Designing a nanobody against a mixed polar and hydrophobic strand surface

An exposed set of strands offers a binder hydrophobic patches interspersed with charged and amide side chains. The chemical problem is to cover the patches while giving each polar group that loses water a new partner. Here that surface belonged to a T9SS type A sorting domain-containing protein from a Saprospiraceae bacterium.

Target sequence: MISFNSHQNFIKIEIFPNPAKENFVINVLDYNAEKMHLELFNLTGKRILIQRLFEGSNGIELGSVSSGVFVVKIFEQGRLVKSEKLIRL

Starting nanobody: QVQLQESGGGLVQSGGSLRLSCAASRNISELVSIGWYRQAPGNQRELVASIDRPGSANYVDSVKGRFTISRDIAENTVYLQMNSLNPEDTAVYYCKGWSVEGRSQNNYWGKGTQVTVSS

Numbering is sequential along each chain and follows no antibody scheme. Every structure and outcome came from computational prediction, with nothing measured in an assay.

In the starting model, binder Ser33, Tyr37, Lys96 and Trp98 converged on target Glu61. CDR3 reached across to target Phe16, while CDR2 met target Phe54. All mutations were made in the binder, each set on the running best.

Design 1 combined S33E, D52G, N58S and N107L, and was predicted to impair binding severely. Binder Ser33 and Asn107 had hydrogen-bonded to target Glu61 and Asn23, respectively. The variant could not be placed reliably, so repulsion between the new glutamate and target Glu61 is only a plausible explanation.

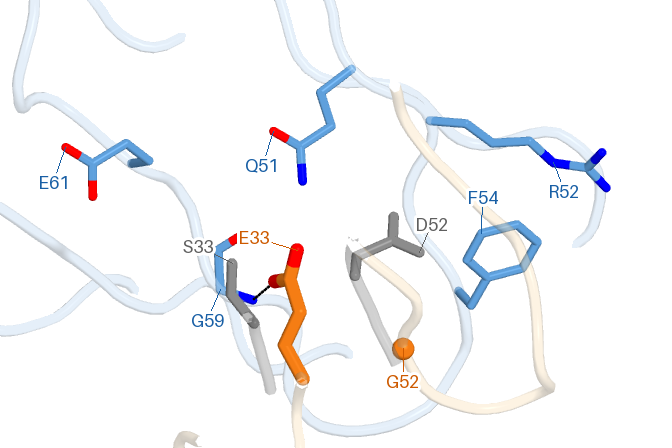
S33E and D52G near target Gln51, Phe54 and Glu61, with old side chains gray, new ones orange and target residues blue. These views use one predicted model apiece and draw its polar contacts as dashes; the discussion ignores those that don't recur across predictions.

Design 2, with K96I and G102D in CDR3, was computed to be highly unfavorable. Isoleucine cannot reproduce the salt bridge from binder Lys96 to target Glu61. That loss may have mattered, although no dependable arrangement of the complex emerged.

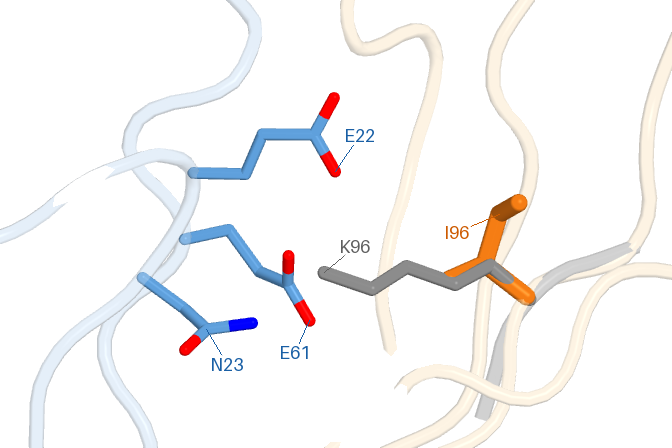
K96I, overlaid on the earlier pose, near target Glu22, Asn23 and Glu61.

For design 3, carrying R53Q, W98Y, R103V and Q105M, the predicted effect was strongly negative. Binder Trp98 had lain against target Asn23, Val25, Gly59 and Glu61, and binder Arg103 had paired with target Glu14. With the new placement uncertain, no single mutation could be blamed.

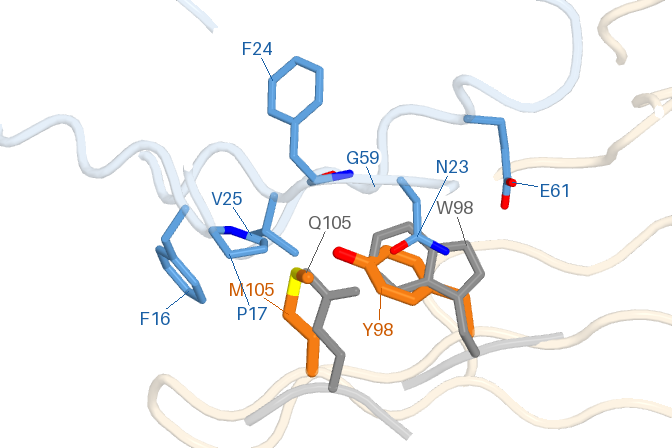
W98Y and Q105M beside target Asn23, Val25 and Glu61.

Design 4 introduced S33N, N58H, V100W and R103L, and was predicted to destabilize the complex greatly. Binder Val100 and Arg103 had both rested on target Phe16. Tryptophan may have crowded that spot, but the model was too uncertain to show it.

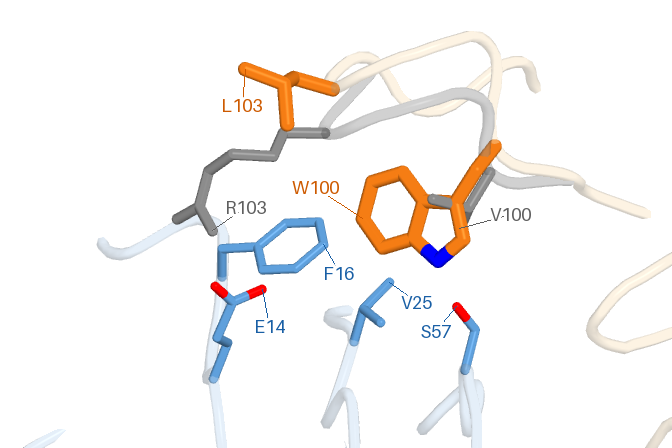
V100W and R103L, overlaid on the earlier pose, near target Glu14 and Phe16.

Design 5 combined P54H, S56V, S104K and Q105I, and was predicted to improve binding. In CDR2, His54 kept the contact with target Phe54 and Val56 added another. In CDR3, Ile105 retained target Val25 and reached Pro17, while Lys104 found no lasting partner. Better coverage of these hydrophobic patches probably helped, and all four mutations entered the running best.

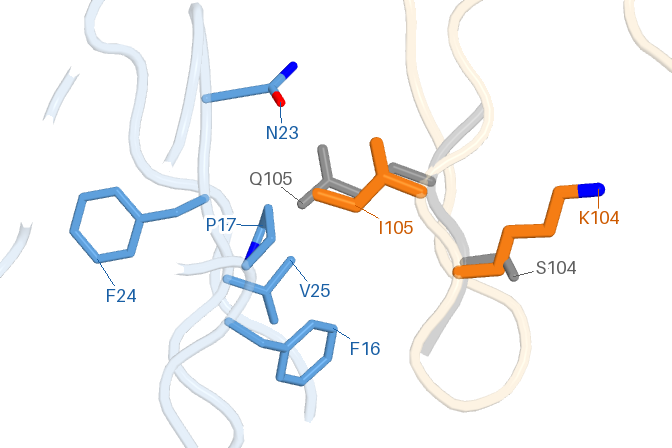
Q105I and S104K, shown with target Phe16, Pro17 and Val25.

R103I and N107S, in design 6, were predicted to weaken binding. Binder Ile103 still covered target Phe16 but lacked the salt bridge to Glu14, and the shorter binder Ser107 lost the hydrogen bond to target Asn23. Either polar loss could have contributed.

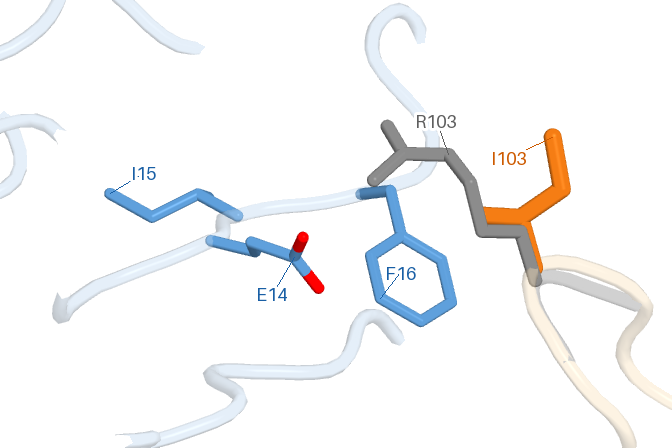
R103I beside target Glu14 and Phe16.

Design 7 paired H54G with V100A and was computed to be unfavorable. The smaller residues largely withdrew from target Phe54 and Phe16, respectively. Uncovering these aromatic rings apparently outweighed gains elsewhere, including a hydrogen bond from binder Arg53 to the backbone of target Ser57.

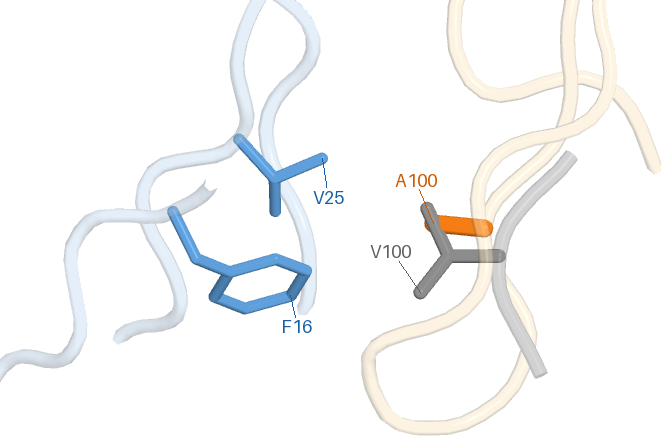
V100A near target Phe16 and Val25.

Design 8, with S33F and W98Y, left predicted binding essentially unchanged. Both positions gave up hydrogen bonds to target Glu61. Binder Phe33 leaned against that glutamate instead, and binder Tyr98 bonded to the backbone of target Ile60, perhaps in compensation. Design 5 remained the running best.

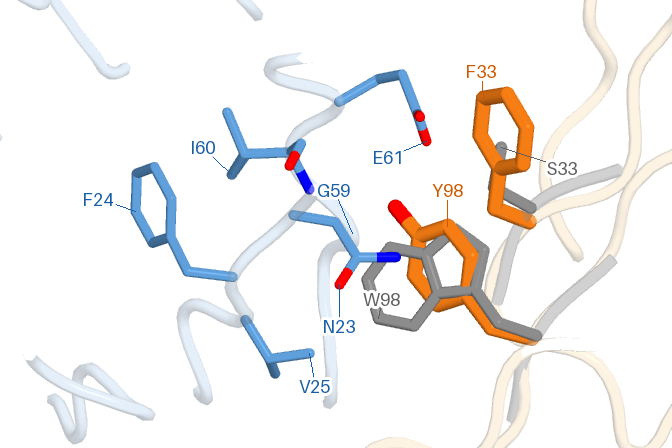
W98Y and S33F among target Asn23, Ile60 and Glu61.

In design 9, S33N and R103M were computed to be neutral. Binder Asn33 touched target Glu61 without the hydrogen bond, and binder Met103 stayed on target Phe16 without the bridge to Glu14. The bridge thus seemed dispensable, which points tentatively to N107S or the branched shape of isoleucine as the cost in design 6.

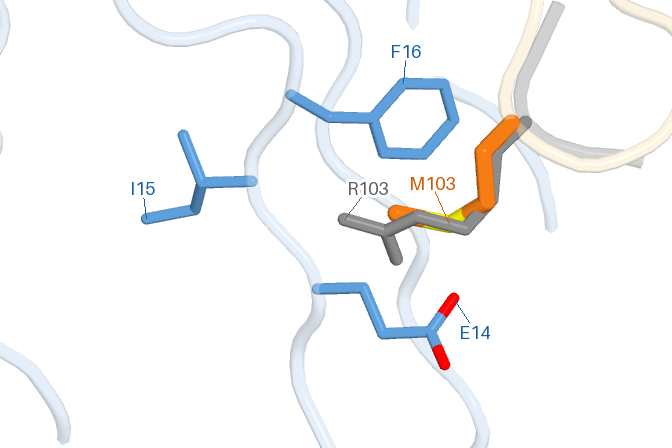
R103M beside target Glu14 and Phe16.

Design 10 carried S33T, W98L, G102N and I105V, with little predicted effect. Of the tryptophan's partners, binder Leu98 kept only target Asn23, while binder Val105 lay against target Phe16 and Val25. New packing of binder Val32 against target Ser57 and Asn58 may have offset the missing ring.

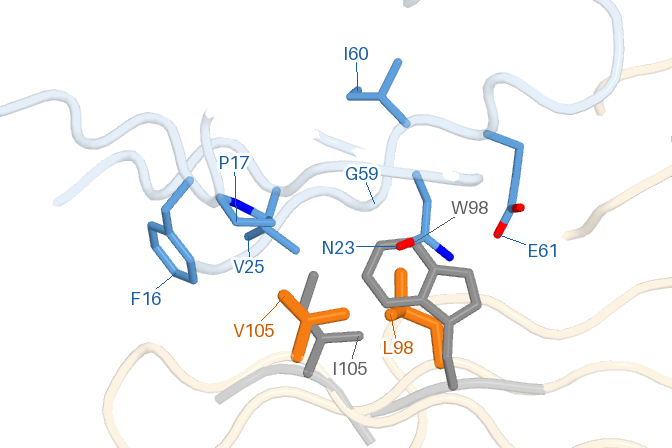
W98L and I105V near target Phe16, Asn23 and Val25.

S50A, V56H, W98T and I105L made design 11, which was predicted to bind about as well as the running best. Binder Ala50 drew back from target Glu61, while binder His56 kept target Phe54. In CDR3, Thr98 traded broad packing for a hydrogen bond to target Asn23, and Leu105 spread over target Pro17, Asn23, Phe24 and Val25, possibly balancing the losses.

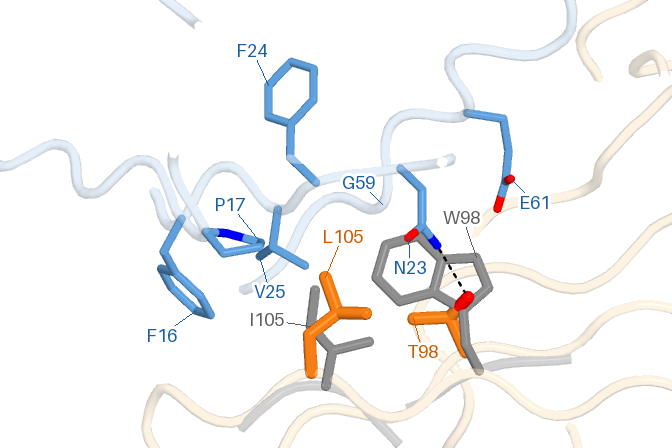
I105L and W98T near target Pro17, Asn23, Phe24 and Val25.

Design 12, with K96L and I105N, was predicted to destabilize the complex. Binder Lys96 had only grazed the target in the running best, and binder Asn105 kept its packing while adding a hydrogen bond to target Asn23. The contacts therefore did not explain the result, though removing a positive charge near target Glu22 and Glu61 might.

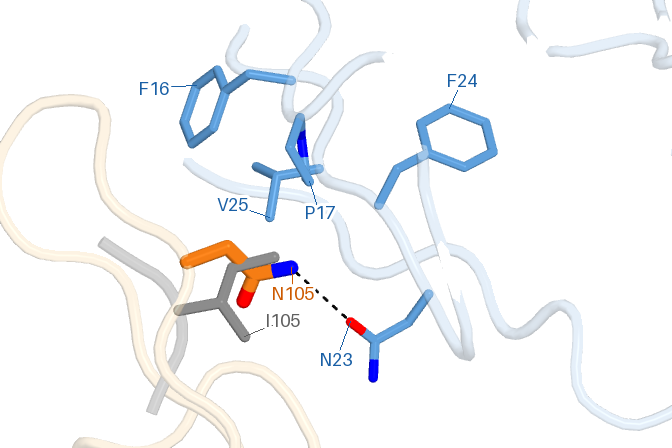
I105N beside target Pro17, Asn23 and Val25.

Design 13 paired I34M with D52T and was predicted to strengthen binding greatly. Met34, in CDR1, made no persistent target contact, and Thr52, in CDR2, only brushed target Gln51 and Gly59. Nearby, however, binder Val56 now packed against target Gln51 and binder Asn58 hydrogen-bonded to it. The benefit may have been indirect, through loop positioning or removal of a negative charge. Both mutations joined the running best.

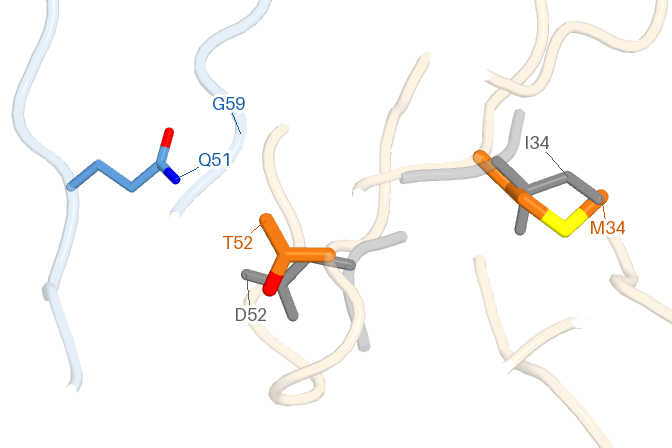
D52T and I34M, shown with target Gln51 and Gly59.

For design 14, with R53G, H54L, G102F and I105Y, the predicted effect was sharply negative. Binder His54 had met target Phe54, and binder Ile105 had fitted against target Pro17 and Asn23. The new aromatic rings may have been too bulky, but no trustworthy placement was obtained.

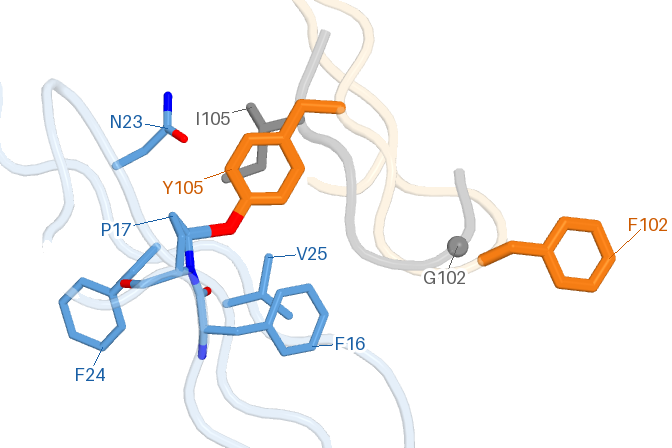
I105Y and G102F near target Phe16, Pro17 and Asn23.

H54N and K96R, in design 15, were predicted to impair binding. Binder Asn54 still met target Phe54, and binder Arg96 bridged both target Glu22 and Glu61, but binder Asn107 lost its hydrogen bond to target Asn23. The extra salt bridge may have come at the expense of neighboring geometry.

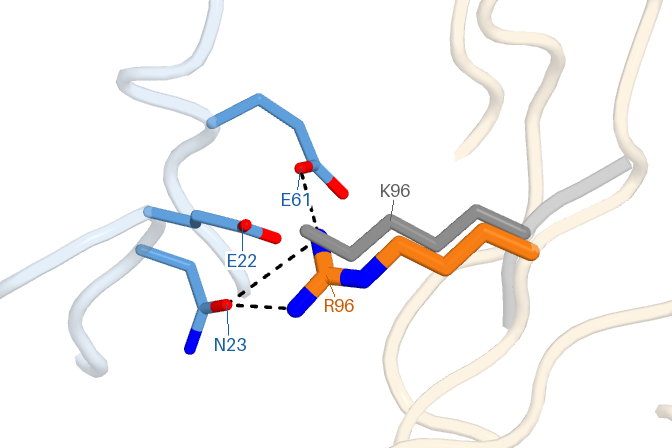
K96R among target Glu22, Asn23 and Glu61.

Design 16 combined S33T, V56E, W98L and I105A, and was computed to be unfavorable. Binder Glu56 gained a salt bridge to target Arg52, but CDR2 lost its hold on target Gln51, and the small binder Ala105 left target Pro17 and Asn23. Since S33T and W98L had been tolerated in design 10, the other two mutations were likelier causes.

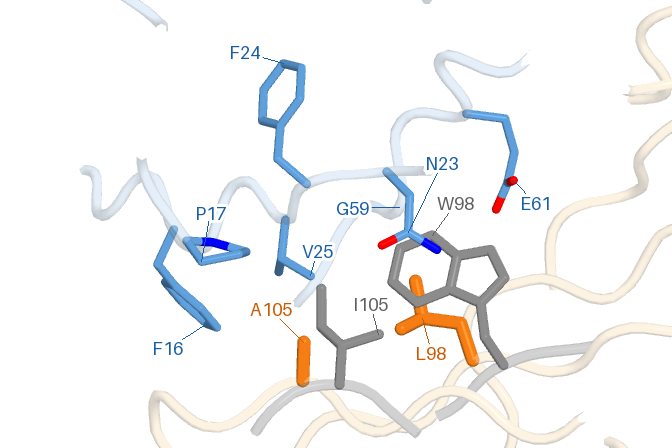
W98L and I105A near target Pro17, Asn23, Val25 and Glu61.

Design 17, with R53S and G102N, brought no appreciable change in predicted binding. Binder position 53 skimmed target Ser57 before and after, and position 102 lost only a glancing contact with target Phe16. Both seemed peripheral, and design 13 remained the running best.

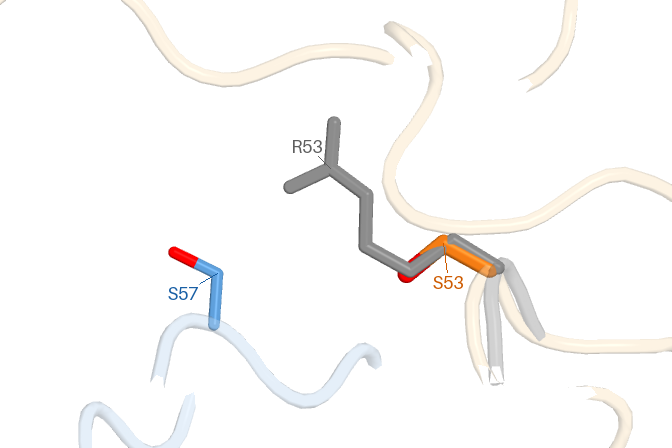
R53S beside target Ser57.

Design 18 introduced S50L, R53Q, N58Q and K96H, and was predicted to weaken binding markedly. Binder Leu50 still lay against target Glu61, and binder Gln58 still bonded to target Gln51. However, the shorter, mostly uncharged binder His96 made no salt bridge to target Glu61, and binder Val56 slipped off target Gln51. Both losses plausibly contributed.

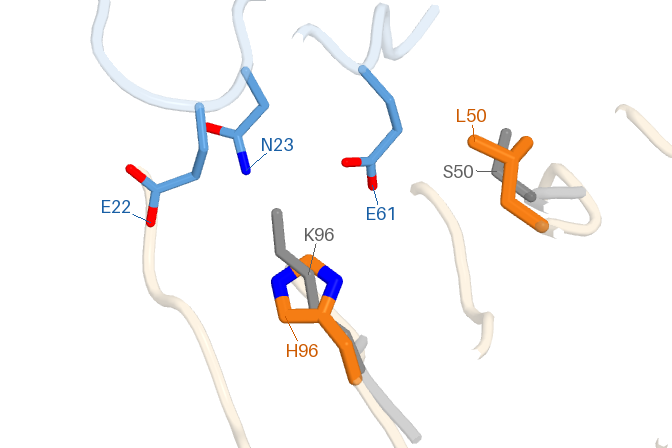
K96H and S50L near target Glu22, Asn23 and Glu61.

The overall best was design 13, carrying I34M, D52T, P54H, S56V, S104K and Q105I. It was predicted to bind far better than the start, with moderate confidence in the modelled interface.

Final sequence: QVQLQESGGGLVQSGGSLRLSCAASRNISELVSMGWYRQAPGNQRELVASITRHGVANYVDSVKGRFTISRDIAENTVYLQMNSLNPEDTAVYYCKGWSVEGRKINNYWGKGTQVTVSS

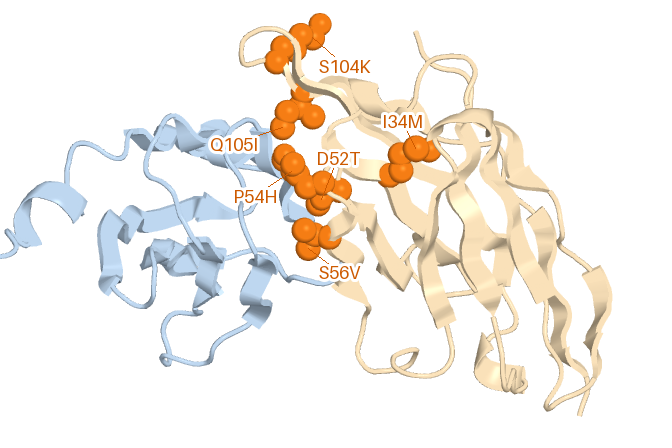
The final complex, with the target pale blue, the binder pale orange and side chains that differ from the start as orange spheres.

The predictions favored a binder that surrounded target Glu61 with polar partners and covered the flanking hydrophobic patches. Lysine suited binder position 96, since every design replacing it fared worse, though always alongside other mutations. Binder Ser33, Tyr37 and Trp98 supplied hydrogen bonds to that glutamate, but positions 33 and 98 tolerated several uncharged substitutes.

On one flank, the favored binder placed His54 and Val56 against target Phe54 and hydrogen-bonded through its Asn58 to target Gln51, a bond that appeared with the I34M and D52T pair. On the other, it had a medium-sized aliphatic residue at 105 near target Pro17, asparagine at 107 for target Asn23, and valine at 100 with arginine or methionine at 103 over target Phe16. With the caution that no mutation was tested alone, the predictions argued against adding acidic residues, shrinking binder positions 54, 100 or 105 to glycine or alanine, and putting large aromatic rings at 100, 102 or 105.